# Designing a minibinder for a Stenotrophomonas RelE/ParE family toxin

Target, the toxin of a type II toxin-antitoxin system: MGKKNKASKKGADKVGTAKKSQPVREFAFHGSAQDDLSDLPENIRDRFSVALTAVQHGLEPTIAFRHLHVSKGKSAIELKINGRPAYRVVYTTKRPGKVDVVYAGKKTAQGTDTAMMETVEKRLSNL

Starting binder, 85 residues: MLRRRIRRLERRFKKFLKKNGIPEEEYALLMHIFYHAINLRIKFKRAKEAKSSSASSSSSSDDDFFNSAFDDDFLLALVRAFLSQ

In silico complex, binder last:
Amino acid sequence: MGKKNKASKKGADKVGTAKKSQPVREFAFHGSAQDDLSDLPENIRDRFSVALTAVQHGLEPTIAFRHLHVSKGKSAIELKINGRPAYRVVYTTKRPGKVDVVYAGKKTAQGTDTAMMETVEKRLSNL
Amino acid sequence: MLRRRIRRLERRFKKFLKKNGIPEEEYALLMHIFYHAINLRIKFKRAKEAKSSSASSSSSSDDDFFNSAFDDDFLLALVRAFLSQ
């Protein structure tokens, strides 16, 4: 299903846009990503949830993000919530109709994301 | 019980939209998005319960899940994000 960026496309304006045939992506959580995200502090988890819900509807994330440079033929976006500690969620929309969440966690104190990138690459390879 | 609690959250969010002067023509979109955010939060709760070997702790904590759900800062952030598109 391509992007449904026209609200009037469906003509059934009075049907309640909330449940009308809006082609909302489905979440898929890989490895421990769902558990890791669920274990984050509630306000952090909620902010990521809003951002992922925006992505689910074909919109840009609602928080800071960047494109990760990953293996050829793959794509991934890193959501960032900075602070002490800082948090990261990584997802991809490469599979049609899906939001594949491949990482969630607290950022380590070092400056590099090596462990995260290894996990992301491994989980992307299983898609 | 779950449906009743979700309706309560939706009613609270609608009151929040009115209090903050959000035009009524945006309500359908915002309520739709909020509904999906609630479902995602429920998915996280169920995943945590499936991992826990303690099955009994969730029955009384459902009220904490819904009563402490979505503070005003979160609701404002959601509204700003989707309306600023």
């Amino acid at each position: 299903m391509g992007k449904k960026n026209k609200a009037s496309k469906k003509g059934a304006d009075k049907v309640g846009t909330a449940k009308k045939s809006q082609p909302v992506r489905e979440f898929a959580f890989h490895g421990s990503a769902q558990d890791d995200l669920s274990d984050l502090p509630e306000n952090i988890r909620d902010r990521f949830s809003v951002a992922l819900t925006a992505v689910q509807h074909g919109l840009e994330p609602t928080i800071a993000f960047r494109h990760l440079h990953v293996s050829k033929g793959k794509s991934a976006i890193e959501l960032k919530i900075n602070g002490r500690p800082a948090y990261r969620v990584v997802y991809t929309t490469k599979r049609p109709g899906k939001v594949d969440v491949v990482y969630a966690g607290k950022k380590t104190a070092q400056g590099t994301d090596t462990a995260m990138m290894e996990t992301v690459e491994k989980r992307l390879s299983n898609l | 019980m779950l449906r009743r609690r979700i309706r309560r959250l939706e009613r609270r969010f609608k009151k929040f939209l009115k209090k903050n002067g959000i035009p009524e023509e945006e309500y359908a979109l915002l309520m739709h998005i909020f509904y999906h955010a609630i479902n995602l939060r429920i998915k996280f709760k169920r995943a945590k319960e499936a991992k826990s070997s303690s099955a009994s702790s969730s029955s009384s904590s459902d009220d904490d899940f819904f009563n402490s759900a979505f503070d005003d800062d979160f609701l404002l952030a959601l509204v700003r994000a989707f309306l600023s598109q």

The target site is mostly helical. It mixes hydrophobic residues (L37, V50, L52) with polar and charged ones (D35, E42, D46, R47, H57), while F27 and F29 lie on a strand.

All structures here are modeled, and every verdict on binding is a prediction drawn from them, not a measurement. Each design mutates the baseline, the best binder so far. The first baseline is the starting binder, which has no reliable placement on the target.

## Design 1

What follows from L to V at position 29, F to W at position 44 and K to L at position 51?

Prediction: The design comes out behind, and these helix 2 mutations are dropped. Neither binder docks convincingly, so contacts cannot explain why.

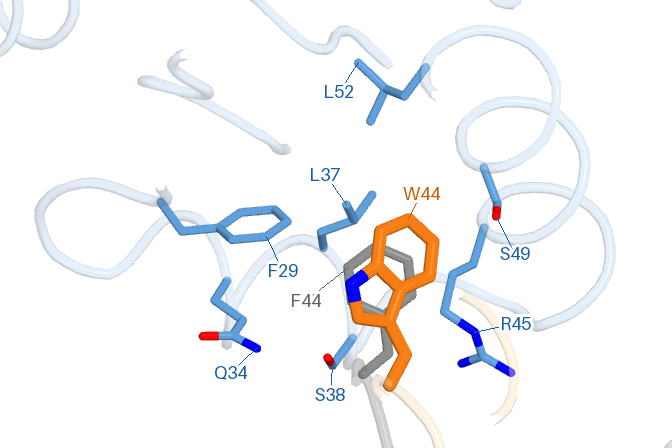
F to W at position 44, with the old side chain gray, the new one orange and target residues, including F29, L37 and R45, blue. The close-ups each come from a single predicted structure, whose polar contacts are dashed; the text follows the consensus of the predictions, so the two can differ.

## Design 2

What about H to Y at position 36, K to N at position 51 and F to S at position 82?

Prediction: These mutations in helices 2 and 4 are predicted to destabilize the complex. Placement remains too uncertain to interpret, and the baseline stays.

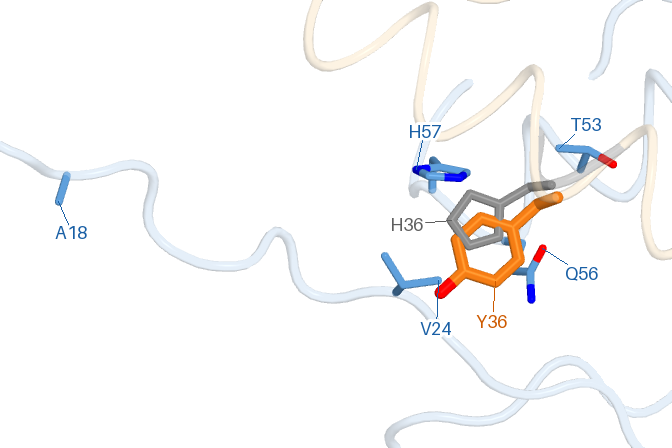
H to Y at position 36, with target T53, Q56 and H57.

## Design 3

How does F to S at position 44 fare?

Prediction: It falls behind and is dropped. A small polar side chain replaces an aromatic ring, but there is still no dependable interface to inspect.

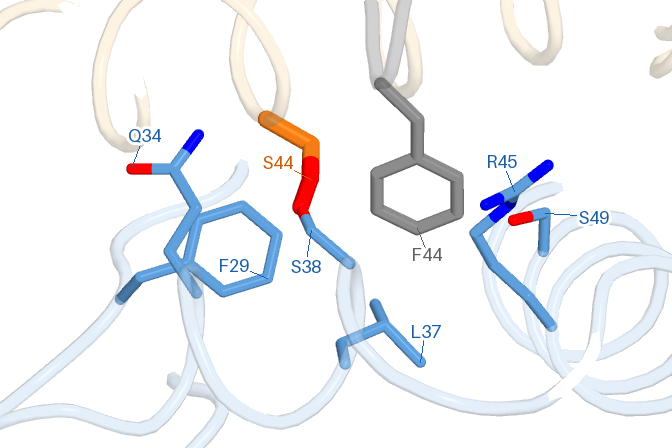
F to S at position 44, with target F29, L37 and R45.

## Design 4

What does H to S at position 36 do?

Prediction: It comes out ahead and becomes the baseline. The binder now has a credible placement, with S36 on helix 2 touching and hydrogen bonding to target H57. A small hydroxyl side chain may fit there more easily than a ring.

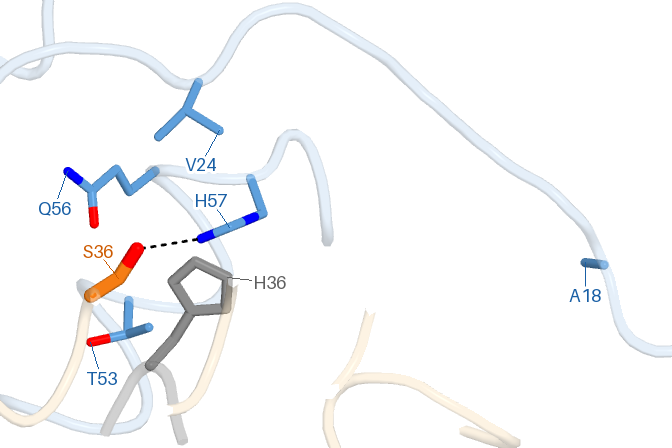
H to S at position 36, with target T53, Q56 and H57.

## Design 5

What follows from E to Q at position 10, E to P at position 24 and E to D at position 26?

Prediction: The result is about level, so the baseline stays. Binder positions 10 and 24 make no lasting target contact before or after. The shorter D26 loses a hydrogen bond to target T17, apparently at little cost.

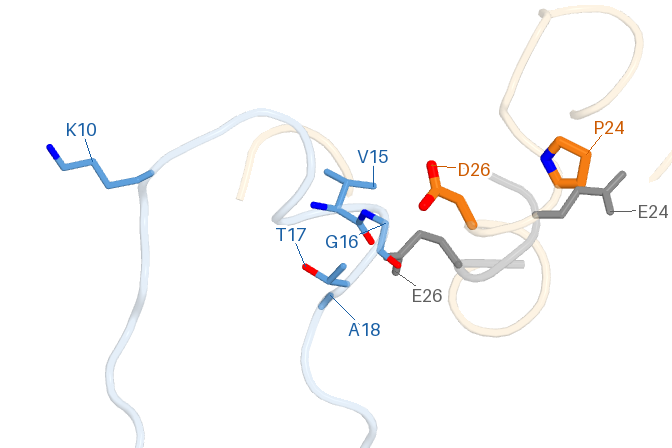
E to D at position 26 and E to P at position 24, with target V15, T17 and A18.

## Design 6

What about F to L at position 44, K to Q at position 51 and S to R at position 68?

Prediction: Together they are predicted to stabilize the complex, and all carry forward. Binder L44 keeps the packing against target L37 and R45, leaves F29 and makes a backbone hydrogen bond with S38. Binder Q51 trades lysine's salt bridge with target D39 for hydrogen bonds to D35. In a binder loop, R68 forms a salt bridge with target E42, which serine only grazes. The binder also shifts, and no single mutation can take the credit.

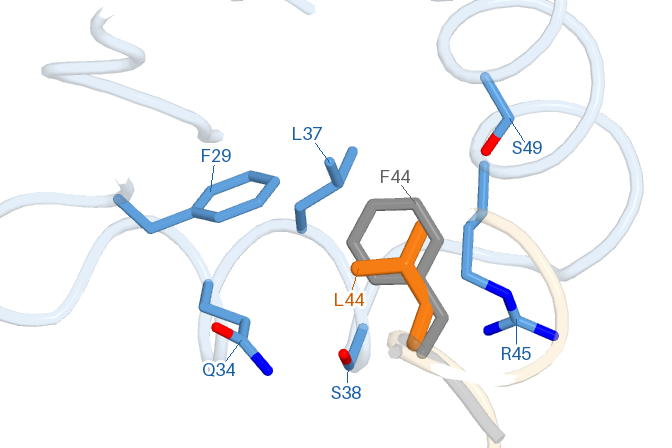
F to L at position 44, with target L37, S38 and R45.

## Design 7

How do L to H at position 40, R to L at position 68 and L to K at position 83 fare?

Prediction: This design comes out behind and is dropped. Binder H40 gains a hydrogen bond to target S49 but loses F29, and uncharged L68 cannot keep the salt bridge to target E42. Position 83 stays out of the interface. The binder shifts, and its S36 no longer rests against target H57.

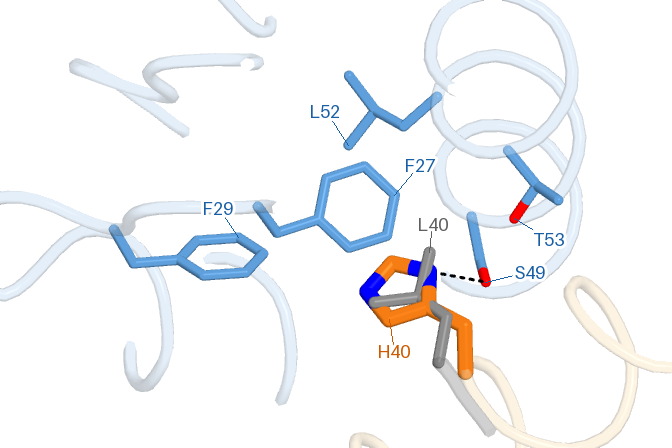
L to H at position 40, with target F27, F29 and S49.

## Design 8

What does A to F at position 37 do?

Prediction: It is predicted to stabilize the complex and joins the baseline. Alanine on helix 2 touches only target T53, whereas the ring also covers S49 and V50. The binder shifts, bringing its L78 against target V50. Burying more nonpolar surface probably explains the gain.

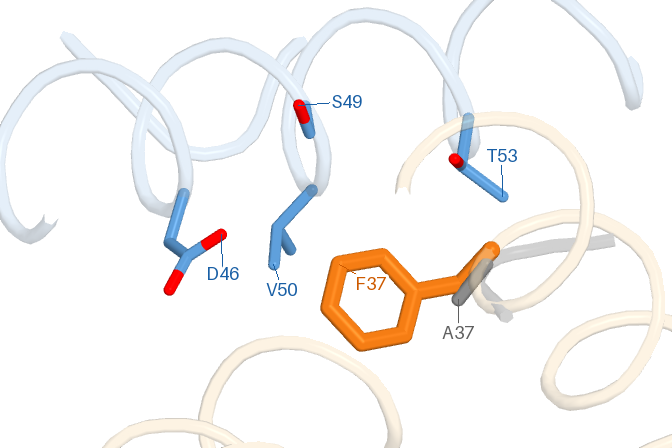
A to F at position 37, with target S49, V50 and T53.

## Design 9

What about L to A at position 40?

Prediction: The design falls far behind, so leucine stays. Binder L40 nestles against target F27, F29 and S49, and with alanine there is no reliable placement. A methyl group is probably too short to fill this aromatic patch.

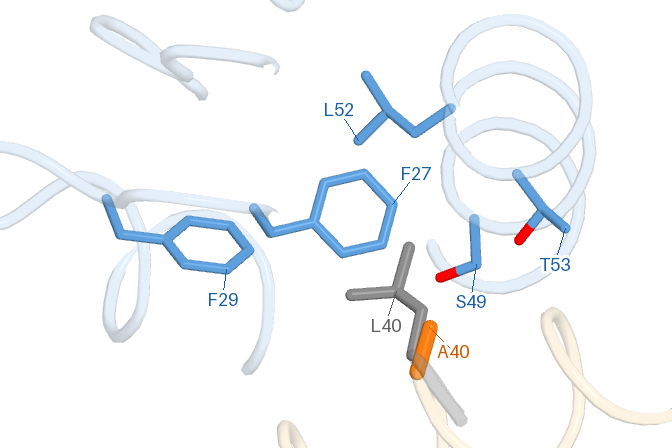
L to A at position 40, with target F27, F29 and S49.

## Design 10

How does L to K at position 44 fare?

Prediction: It is predicted to destabilize the complex greatly and is dropped. The binder no longer docks convincingly. Leucine lies against target L37 and R45, so lysine may be putting positive charge beside both a hydrophobic residue and a like charge.

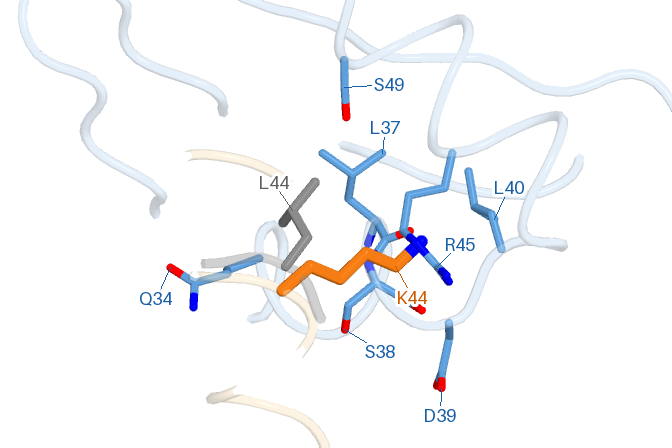
L to K at position 44, overlaid on the baseline's pose, with target L37 and R45.

## Design 11

What does L to W at position 44 do?

Prediction: It comes out far behind, and leucine stays. Tryptophan adds contacts with target F29 and Q34 and a hydrogen bond to S49. However, binder F37, L40 and L78 lose target T53, F29 and V50, respectively. The bulky ring seems to gain its contacts at the expense of packing elsewhere.

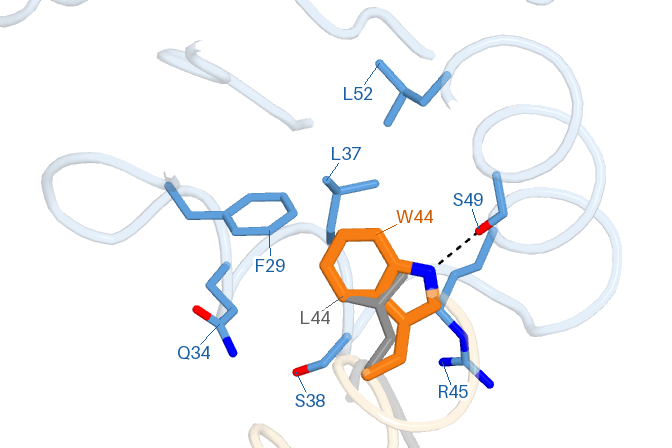
L to W at position 44, with target F29, Q34 and S49.

## Design 12

What follows from S to R at position 36, L to I at position 40 and K to L at position 43?

Prediction: The set is predicted to destabilize the complex and is dropped. Binder R36 reaches target V24 but loses the hydrogen bond to H57. Binder I40 retains only target F27, and L43 loses target Q34. Any of these losses could contribute.

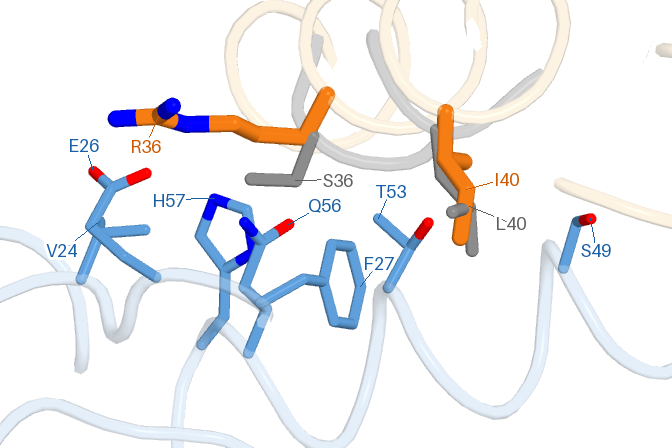
L to I at position 40 and S to R at position 36, with target V24, F27 and H57.

## Design 13

What about L to F at position 44?

Prediction: It roughly ties, and the baseline keeps leucine. Phenylalanine holds target L37 and R45 and adds F29, Q34 and S38. Either hydrophobic side chain appears to fill the space adequately, and more contacts need not mean a better design.

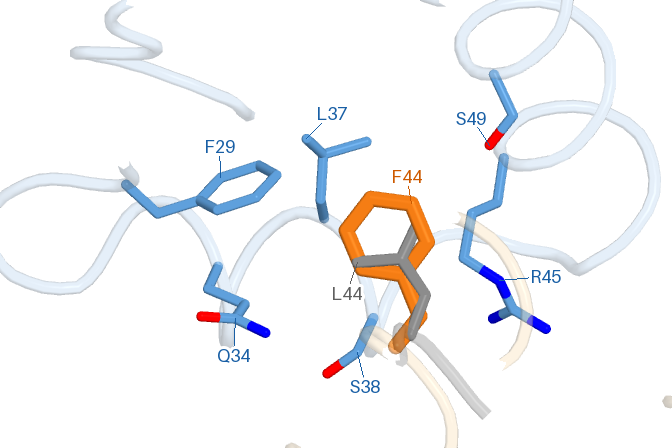
L to F at position 44, with target F29, L37 and R45.

## Design 14

How does L to H at position 40 fare alone?

Prediction: Histidine comes out behind and is dropped. It again hydrogen bonds to target S49, but binder positions 40 and 43 both lose target F29. The polar bond apparently cannot make up for the lost hydrophobic packing.

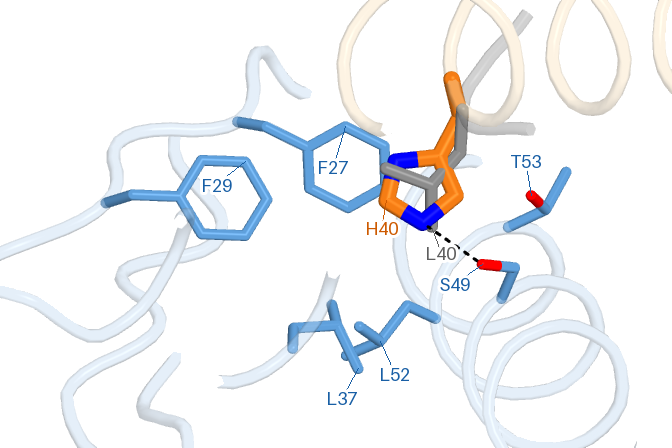
L to H at position 40, with target F27, F29 and S49.

## Design 15

What does F to H at position 74 do?

Prediction: This helix 4 mutation is predicted to stabilize the complex and carries forward. Histidine stays against target R47 and V50 but leaves D46, which now forms a salt bridge with binder R68. Binder L40 gains target L52, and L78 gains target T53. A ring with polar atoms may suit these charged surroundings better.

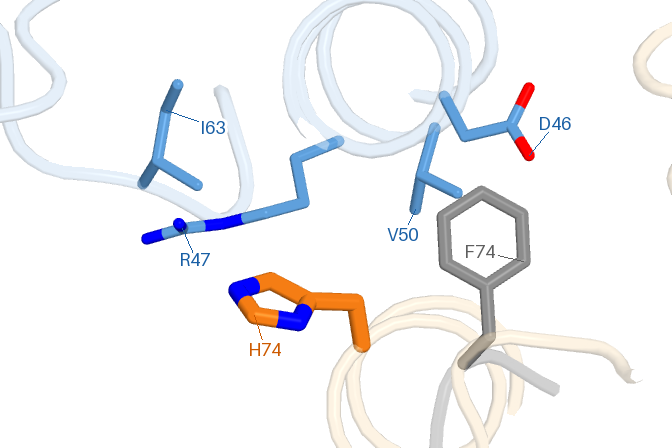
F to H at position 74, with target D46, R47 and V50.

## Design 16

What follows from E to D at position 26, S to T at position 36 and L to M at position 40?

Prediction: The design falls behind and is dropped. Binder D26 avoids a close like charge at target D13, and T36 keeps the hydrogen bond to target H57. Binder M40 loses target F29, a plausible cause given the other variants there, though it is not isolated.

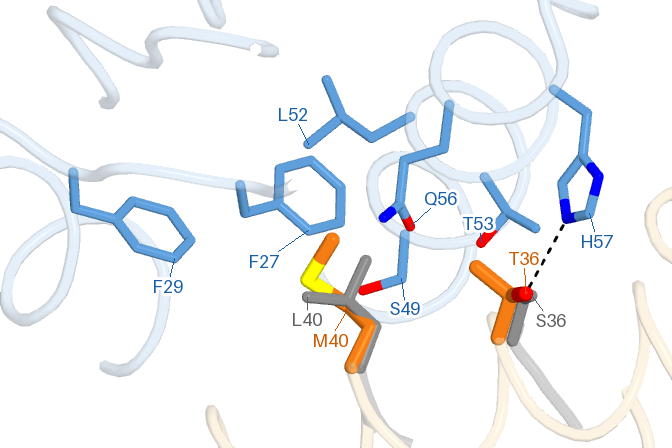
L to M at position 40 and S to T at position 36, with target F27, F29 and H57.

## Design 17

What about H to P at position 32?

Prediction: Little changes, and the baseline stays. Either residue only brushes target H57. Proline can disrupt a helix, and binder L29 and Q85 lose target K20 and K19, respectively, but no clear penalty appears.

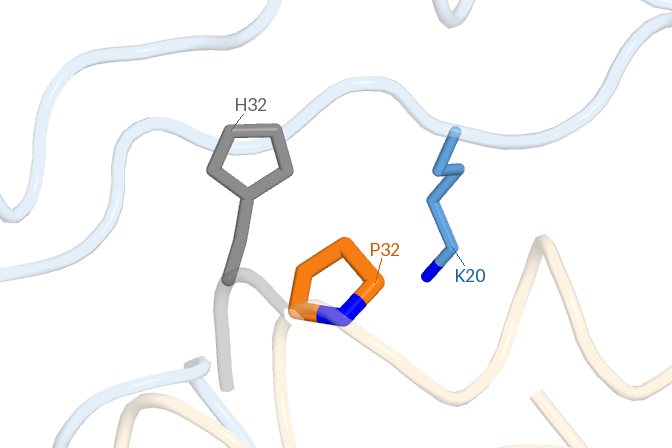
H to P at position 32, with target K20.

## Design 18

How does S to A at position 84 fare?

Prediction: It finishes about level and is not kept. Neither side chain on helix 4 steadily touches the target. Binder Q85 again loses target K19, suggesting that this contact matters little.

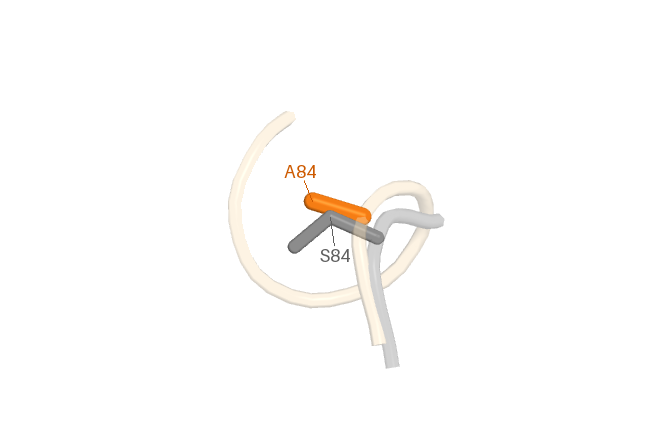
S to A at position 84, with no target residue near enough to draw.

## Design 19

What does H to Y at position 74 do?

Prediction: The two come out about even, so histidine stays. Tyrosine, another ring with a polar group, also lies against target R47 and V50. Binder R68 loses its salt bridge to target D46, so that bridge alone probably does not explain the gain in design 15.

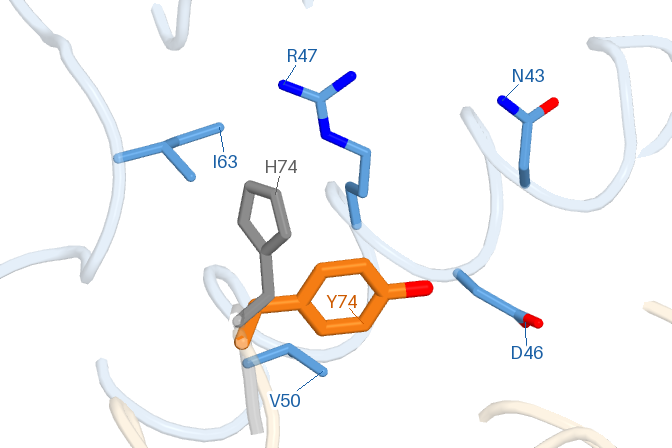
H to Y at position 74, with target D46, R47 and V50.

## The best design and what this target wants

Design 15 is the best overall, with a confidently modeled interface, and comes out far ahead of the start in the prediction. Its mutations give it S36, F37, L44, Q51, R68 and H74.

Final binder: MLRRRIRRLERRFKKFLKKNGIPEEEYALLMHIFYSFINLRIKLKRAKEAQSSSASSSSSSDDDFFNRAFDDDHLLALVRAFLSQ

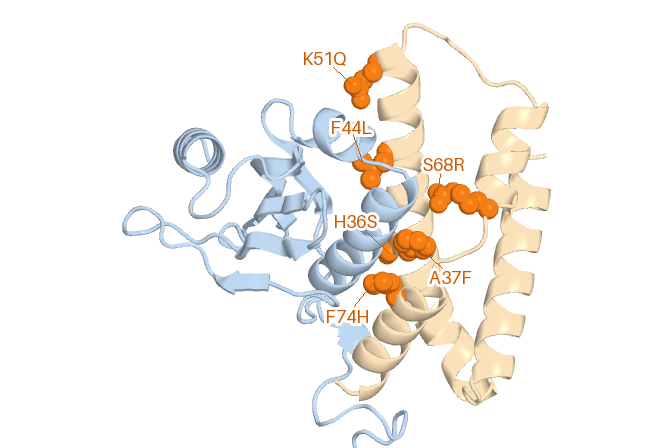
The final complex, with the target pale blue, the binder pale orange and side chains that differ from the start as orange spheres.

The predictions favor a hydrophobic core on binder helix 2. Position 40 prefers leucine against target F27, F29 and L52, and position 37 prefers phenylalanine to alanine over target V50 and T53. Position 44 accepts leucine or phenylalanine beside target L37 and R45. Binder L78 extends this packing from helix 4.

Around that core, they favor serine at binder position 36 for target H57, and histidine or tyrosine at position 74 beside target R47. Binder Q51 and R68 meet acidic target residues, although neither is tested alone.

The predictions argue most strongly against shrinking binder position 40 to alanine or placing lysine or tryptophan at position 44. They also disfavor trading the packing on target F29 for a hydrogen bond from position 40.